# Side-chain replacements in a minibinder against a Microvirga replication protein

The surface covered by the binder is formed by several helices and an adjoining loop, and it mixes nonpolar side chains with charged ones. It belongs to the plasmid replication protein C C-terminal domain-containing protein from Microvirga, of which the sequence below may represent a single domain.

Target sequence: MILEACPTLSDYPEPIEDVSDIVAAGRYLRGSLGANESAWNEAVAEIGLVRAAVTVIYVLQLYDDDVSSGEGRIKNPGGYFRAMARLVKAGKIDLSVELLAMRRRRMS

Starting sequence of the 72-residue minibinder: MSKTMFNLVAALIIQENAEKFLKENPGKTMEEKKKEFVEEGKKKHAKELAKLSKEQQKKVVKMAKQMIEILN

Here is the predicted structure of the unmutated complex.
Amino acid sequence: MILEACPTLSDYPEPIEDVSDIVAAGRYLRGSLGANESAWNEAVAEIGLVRAAVTVIYVLQLYDDDVSSGEGRIKNPGGYFRAMARLVKAGKIDLSVELLAMRRRRMS
Amino acid sequence: MSKTMFNLVAALIIQENAEKFLKENPGKTMEEKKKEFVEEGKKKHAKELAKLSKEQQKKVVKMAKQMIEILN
């Protein structure tokens, strides 16, 4: 498995091969963000299970990058997740575009 | 593109298409929805699918069926 854009997924112990795996990874990794069940349920209601799970994965990678850089821009990753889900709902963020941009940054 | 990145991006695209399909096709059985969504996707996106490997095409079909089940 190549995790070039989202190296944090290497800490997730199961392979991510299909939609069920994506949802399971999102549910599991939510705890790493400190996002409570309410935040997860709200995101699922707004953007659906799959987008909610991908949002968890994306935010977790942003948070890990922020910690590793020492910049500390993300002080509340659970709150950041809620805000990101709202932007996705509003159409202001396209998760596909963001994932591909993240991959591009890491491959340069 | 890595396999994981392909899977994440494919799932997002398939979710969007499945949401539209389900809204437009109420009242059908689960099996009808899965079969028809896959067939519609193959026709509508034939050019894009032809660019994918056989393995990737098989995975997209599997994910489309899963998406209908999850979103239904």

All structures and outcomes here come from prediction rather than measurement, and real binding may differ.

The binder meets the target through its first and third helices. The first lies across target residues including Ile22, Arg51, Val54 and Leu99, while the third rests against the target's Asp18 and Val19. Every replacement is made in the binder, and each mutant is compared with the template, the best design up to that point.

## 1. Glu19→Trp

Replacing Glu19 with tryptophan sends computed binding sharply down. In the starting design, this first-helix glutamate forms a salt bridge with the target's Arg51. Tryptophan is much bulkier and has no negative charge to offer the arginine. The mutant cannot be placed on the target with confidence, so its contacts are unknown, but the missing charge pair is a plausible cause. The starting design remains the template.

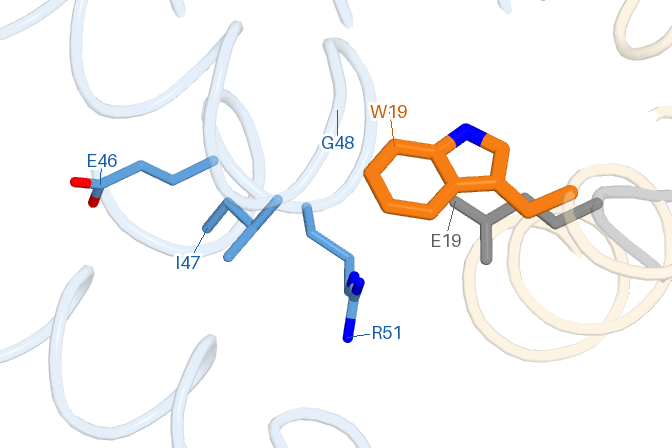
Glu19→Trp near the target's Ile47 and Arg51, with the old side chain in gray, the new one in orange and target residues in blue. Throughout, dashed lines are the polar contacts of just the one model drawn; a bond that most other predictions lack is treated as absent in the text.

## 2. Glu16→Ile and Glu19→Asn

With Glu16→Ile and Glu19→Asn together, computed binding falls steeply. Both glutamates lie on the first helix, where Glu16 only grazes the target's Arg51 and Glu19 pairs with it. Again no reliable arrangement of the complex emerges. Since asparagine is small and polar, bulk at position 19 cannot explain both losses. The shared removal of charge might, although Ile16 could also contribute here. Neither replacement is kept.

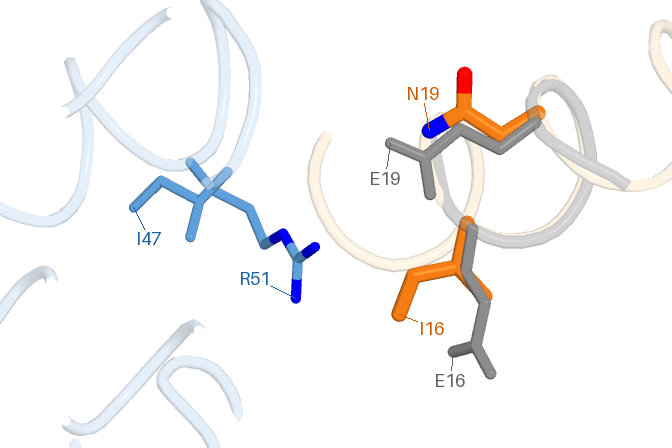
Glu16→Ile and Glu19→Asn, shown with the target's Ile47 and Arg51.

## 3. Ala11→Val and Glu16→Gln

Combining Ala11→Val with Glu16→Gln raises computed binding. Ala11, on the first helix, scarcely reaches the target's Ile22 and Val50, whereas the larger valine settles against Ile22. Gln16 stays at the fringe of the target's Arg51, as the glutamate did. Elsewhere, binder Met1 meets target Leu9, binder Gln15 meets target Val50, and binder Lys59 forms a salt bridge with target Glu17.

Better nonpolar filling at position 11 is a reasonable explanation, though the two replacements are not tested apart. Both enter the template.

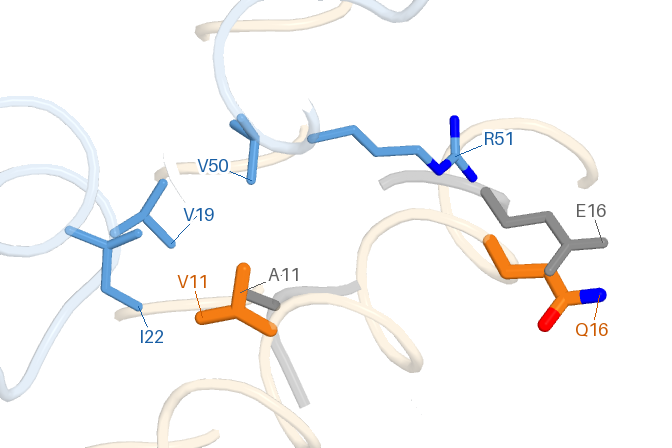
Ala11→Val and Glu16→Gln among the target's Val19, Ile22, Val50 and Arg51.

## 4. Gln16→Ile

Computed binding holds about level when Gln16 becomes isoleucine. Either side chain merely brushes the target's Arg51, and a new contact between binder Val11 and target Val19 brings no evident benefit. Tolerance of isoleucine here suggests that position 19 caused the loss in mutant 2, although the templates differ. Gln16 stays.

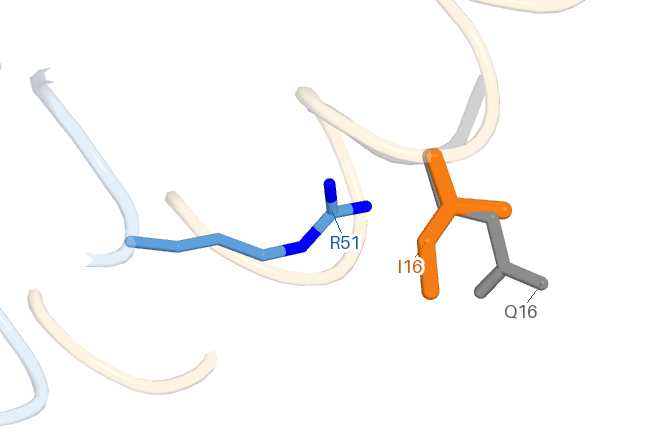
Gln16→Ile beside the target's Arg51.

## 5. Leu12→Met

Under Leu12→Met, computed binding goes up. In the template, this leucine in the middle of the first helix lies against the target's Val54, Leu95 and Ser96. Methionine preserves those contacts and also reaches the target's Val50 and Arg51. Its longer, unbranched side chain probably follows this surface more easily while remaining nonpolar. The gain belongs to this single replacement, and Met12 is carried forward.

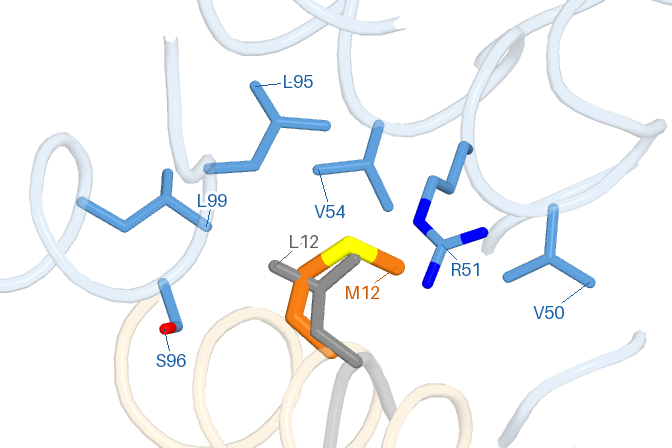
Leu12→Met with the target's Val50, Arg51, Val54, Leu95, Ser96 and Leu99.

## 6. Met12→Leu and Asn17→Gln

Pairing Met12→Leu with Asn17→Gln lowers computed binding. Leucine withdraws from the target's Val50 and Arg51, and binder Asn7 loses its hydrogen bond to the backbone of target Glu17. Binder position 17, also on the first helix, has no lasting contact with the target as either amide. Undoing the preceding gain is the likelier cause, and the template stands.

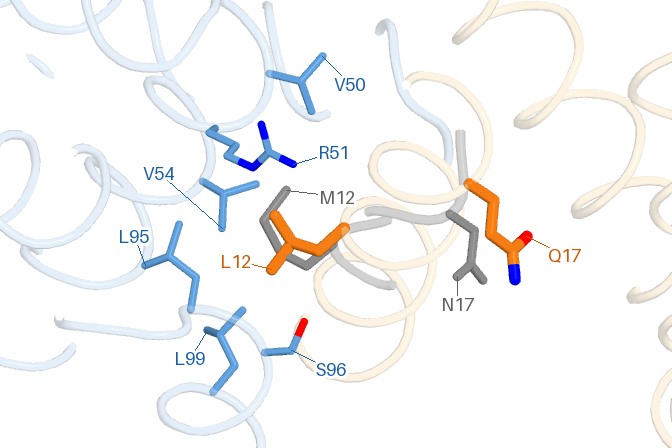
Met12→Leu and Asn17→Gln, shown with the target's Val50, Arg51, Val54 and Leu95.

## 7. Gln15→Phe

Gln15→Phe produces a large drop in computed binding. The ring lies against the target's Val50 and Arg51, as the first-helix glutamine did, but the contacts around it change. Binder Met12 leaves those same residues and touches target Leu99, while binder Asn7 loses its hydrogen bond to the backbone of target Glu17. New hydrogen bonds from binder Gln16 to the target's Asp94 and Ser96 do not compensate. The rigid ring may crowd the space that methionine uses, and Gln15 is retained.

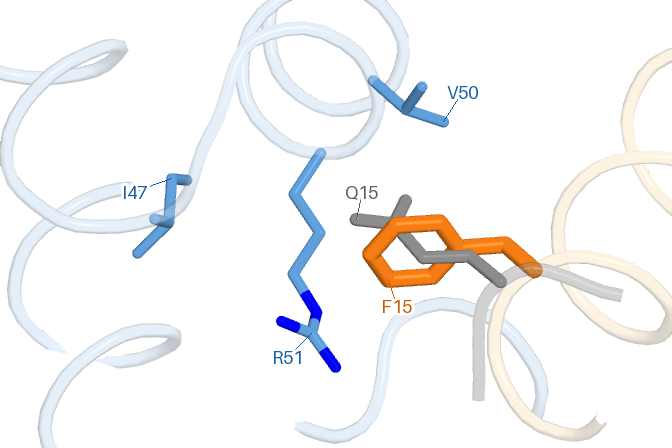
Gln15→Phe next to the target's Ile47, Val50 and Arg51.

## 8. Val9→Leu and Met12→Leu

Computed binding goes down with Val9→Leu and Met12→Leu. Val9, on the first helix, touches the target's Leu99 and Leu100, and leucine extends this contact to Ser96. Leu12, however, again falls short of the target's Val50 and Arg51. The resemblance to mutant 6 points toward position 12, without revealing the separate effect of Leu9. Both replacements are set aside.

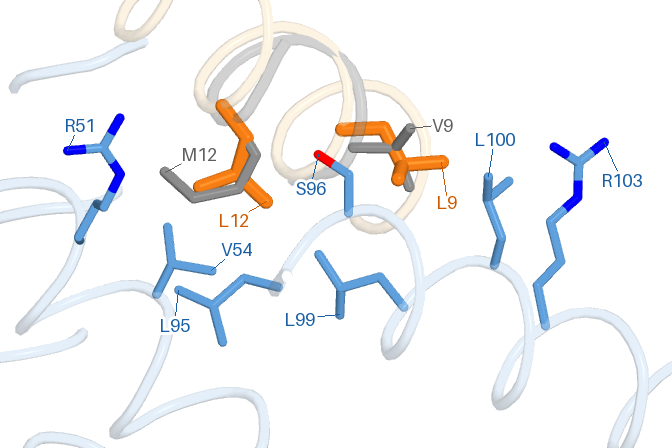
Val9→Leu and Met12→Leu with the target's Arg51, Val54, Ser96, Leu99 and Leu100.

## 9. Gln15→Tyr

Tyrosine in place of Gln15 reduces computed binding. It keeps the contacts with the target's Val50 and Arg51 and adds a hydrogen bond to the arginine, while binder Gln16 bonds to the target's Asp94 and Ser96. In exchange, the binder gives up the salt bridge from Glu19 to target Arg51, the contact from Met12 to target Val50, and the hydrogen bond from Asn7 to the backbone of target Glu17.

Tyrosine's own hydrogen bond may explain why it costs less than phenylalanine, but both rings appear to disturb their neighbors. The template keeps glutamine.

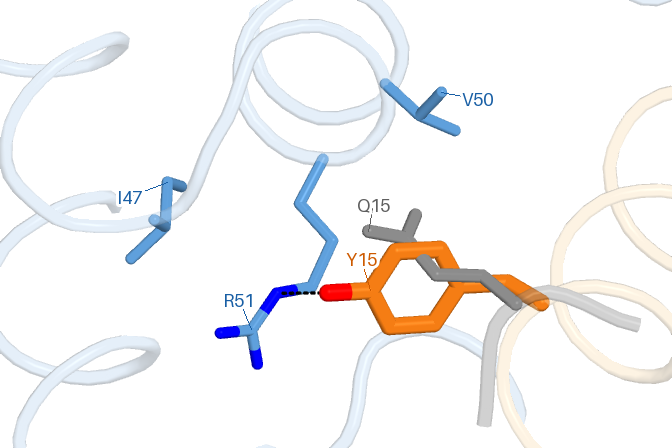
Gln15→Tyr next to the target's Ile47, Val50 and Arg51.

## 10. Thr4→Phe and Met12→Leu

When Thr4→Phe accompanies Met12→Leu, computed binding falls a long way. Thr4, near the start of the first helix, rests on the target's Ile16. Phe4 instead lies against the target's Glu17 and Ile57 and makes a backbone hydrogen bond with its Tyr12, and the whole binder shifts. Binder Met5 leaves target Leu99, binder Met63 leaves target Asp18, and binder Asn7 loses its bond to the backbone of target Ile16. Leu12 shows its usual shorter reach.

Earlier returns to Leu12 cost less, so the ring at position 4 probably adds to the damage. The template is unchanged.

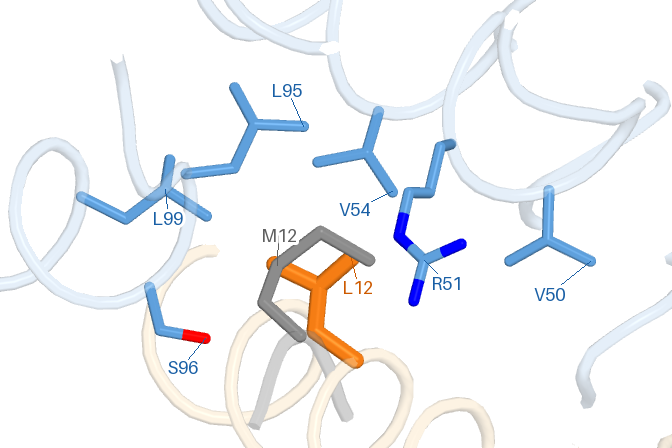
Met12→Leu with the target's Val50, Arg51, Val54, Leu95, Ser96 and Leu99.

## 11. Leu8→Phe

Leu8→Phe takes computed binding far down. This first-helix leucine fits among the target's Ile22, Ile57 and Leu99. Phenylalanine keeps the isoleucines but trades target Leu99 for target Leu9. Nearby, the binder's Thr4, Met5 and Asn7 lose their packing against the target's Ile16, Met102 and Glu17, respectively. Both side chains are hydrophobic, so the difficulty is probably the size and shape of the ring. Leu8 remains.

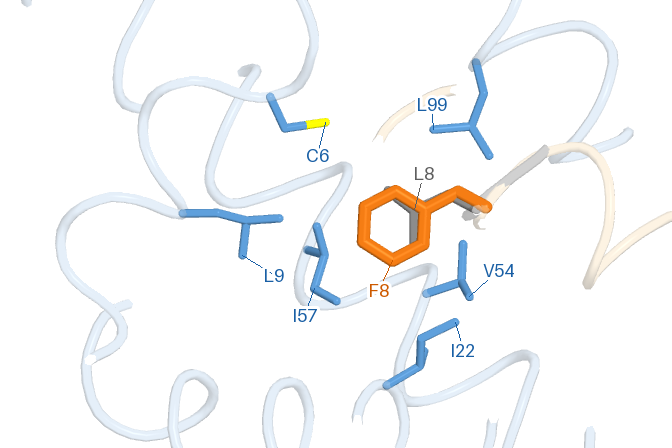
Leu8→Phe among the target's Leu9, Ile22, Val54, Ile57 and Leu99.

## 12. Asn7→Val and Val60→Ile

Introducing Asn7→Val and Val60→Ile moves computed binding up. Asn7, on the first helix, hydrogen-bonds to the backbone of the target's Ile16 and Glu17. Valine cannot make these bonds, but it stays against Glu17 and gains contact with the target's Ile22. Position 60, on the third helix, has no persistent target contact before or after, although nearby binder Lys62 now lies against target Asp18.

Nonpolar contact with Ile22 may outweigh the lost hydrogen bonds, or Ile60 may help from within the binder. Their shares cannot be separated, and both join the template.

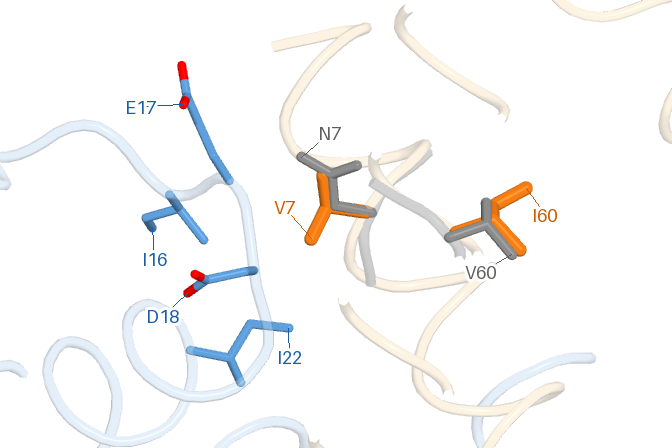
Asn7→Val and Val60→Ile, shown with the target's Ile16, Glu17, Asp18 and Ile22.

## 13. Lys33→Leu and Lys59→Leu

Lys33→Leu with Lys59→Leu leaves computed binding essentially unchanged. Position 33, on the second helix, does not engage the target. Lys59, on the third, by now only skims the target's Glu17, and leucine is similarly marginal against Glu17 and Asp18. Binder Lys3 gains a salt bridge to target Glu17 and binder Val7 meets target Asp18, while binder Met67 leaves target Val19. These exchanges may offset one another, and the template keeps both lysines.

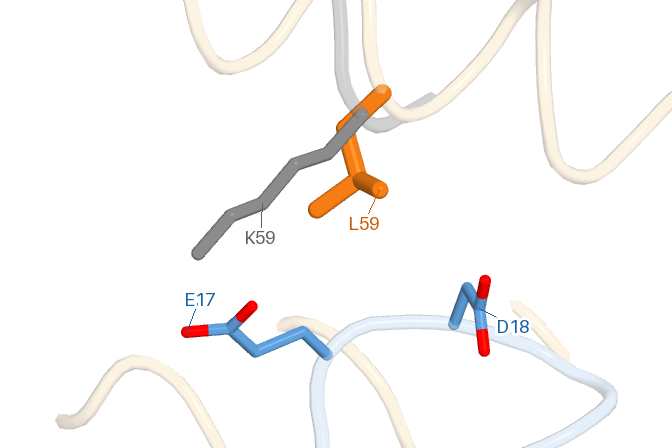
Lys59→Leu beside the target's Glu17 and Asp18.

## 14. Met1→Leu and Leu8→Phe

Computed binding drops heavily with Met1→Leu and Leu8→Phe. At the binder's tip, Met1 lightly touches the target's Gln61 and Arg106, and leucine is just as tenuous against Arg103. Phe8 this time keeps all of leucine's partners and adds the target's Ile16 and Val54, while target Val50 passes from binder Met12 to binder Gln15.

These contacts do not explain so large a loss. Mutant 11 nevertheless implicates phenylalanine, which may fit poorly however much it touches. Neither replacement is adopted.

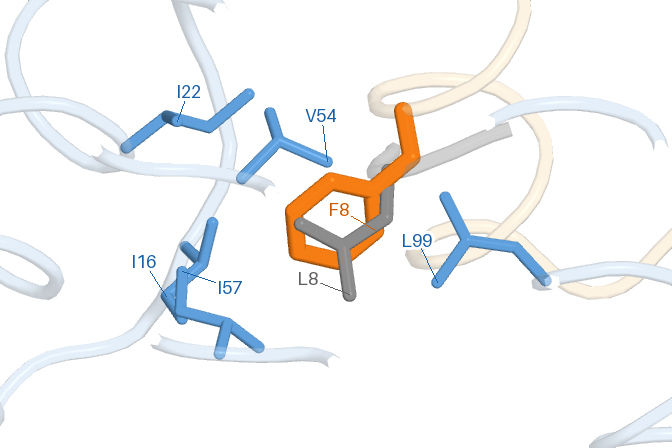
Leu8→Phe among the target's Ile16, Ile22, Val54, Ile57 and Leu99.

## 15. Met12→Leu and Lys59→Leu

Together, Met12→Leu and Lys59→Leu make little difference to computed binding. Leu12 again gives up the target's Val50 and Arg51, but Leu59 now rests on its Asp18. Binder Val7 also meets that aspartate, and binder Lys3 pairs with target Glu17. These gains along the target's loop may balance the loss, or methionine may matter less in this template. Met12 and Lys59 are retained.

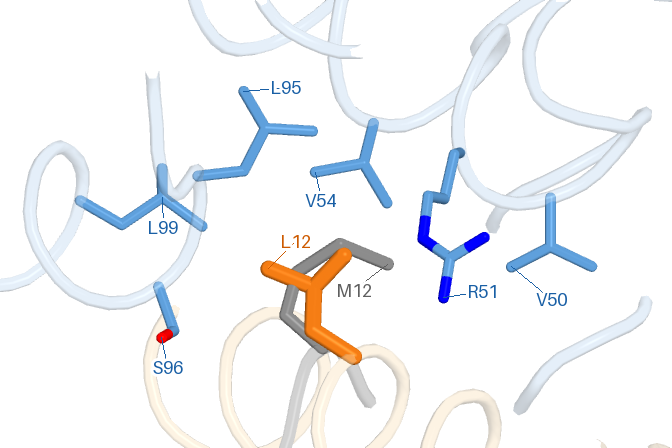
Met12→Leu with the target's Val50, Arg51, Val54, Leu95, Ser96 and Leu99.

## 16. Lys23→Ala and His45→Phe

After Lys23→Ala and His45→Phe, computed binding stays about where it was. These positions, on the first and second helices, have no sustained contact with the target in either form, which fits the outcome. Binder Met12 loses touch with target Val50 at no apparent cost, suggesting that this contact alone is not decisive. The template carries on unaltered.

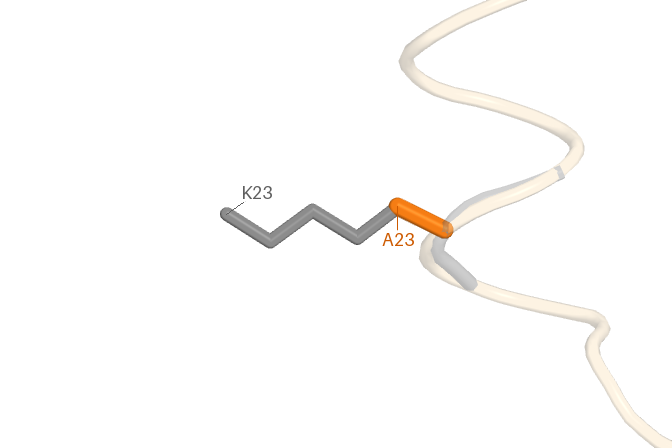
Lys23→Ala, with no target residue near enough to be drawn.

## 17. Val9→Leu and Gln16→Lys

With Val9→Leu and Gln16→Lys, computed binding is roughly steady. Leu9 adds the target's Ser96 and Arg103 to its contacts with Leu99 and Leu100. Where Gln16 only approaches the target's Arg51 and Asp94, lysine forms a salt bridge with Asp94 and a hydrogen bond with Ser96. Binder Val7 reaches target Asp18, and target Val50 again passes from binder Met12 to binder Gln15.

The added contacts bring no net gain, perhaps because polar bonds at the edge of an interface compete with water. Neither replacement is carried forward.

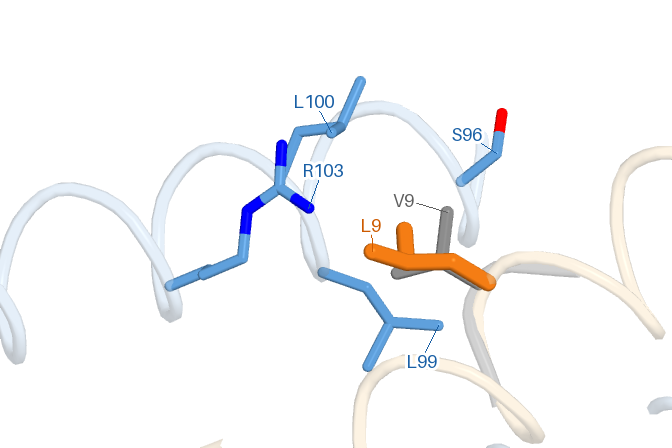
Val9→Leu with the target's Ser96, Leu99, Leu100 and Arg103.

## What the predictions favor on this target

The best design overall is mutant 12, which carries Asn7→Val, Ala11→Val, Leu12→Met, Glu16→Gln and Val60→Ile. Its computed binding is far above that of the starting design, and its interface is predicted with confidence.

Final sequence: MSKTMFVLVAVMIIQQNAEKFLKENPGKTMEEKKKEFVEEGKKKHAKELAKLSKEQQKKIVKMAKQMIEILN

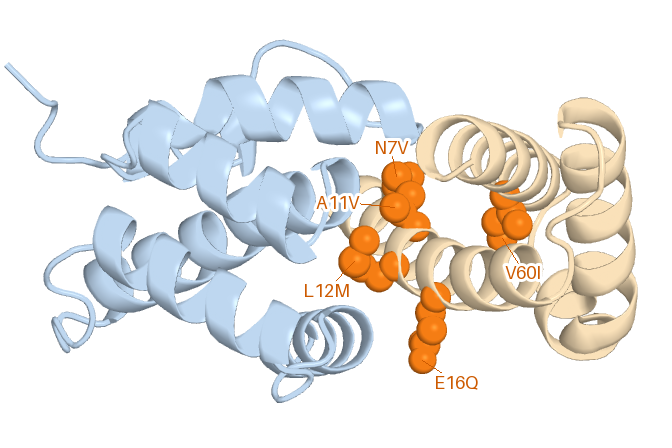
The whole final complex, with the target in pale blue, the binder in pale orange and the side chains that differ from the start as orange spheres.

The predictions favor a first helix with a closely fitted, aliphatic face. Binder Leu8 belongs among the target's Ile22, Ile57 and Leu99, and the binder's Met5 and Val9 cover the patch around target Leu99 and Leu100. Valines at binder positions 7 and 11 both meet target Ile22, though each arrived with a second replacement. At position 12, flexible methionine spans the target's Val50, Arg51, Val54, Leu95 and Ser96 and is generally preferred to leucine.

At the target's Arg51, the predictions favor binder Gln15 alongside it and a negative charge at position 19 to pair with it. Binder position 16 is more permissive, accepting glutamine, isoleucine or, together with Leu9, lysine. On the third helix, Lys62 and Gln66 supply polar partners for target Asp18, while Met63, Met67 and Ile70 cover target Val19, with the latter two reaching Val50. These residues were never replaced, so their value is inferred from contacts alone.

The changes to avoid are aromatic rings at binder positions 8 and 15, probably also at 4, and replacing Glu19 with an uncharged residue. On this surface, computed binding appears to reward side chains that fit without displacing their neighbors more than it rewards additional contacts.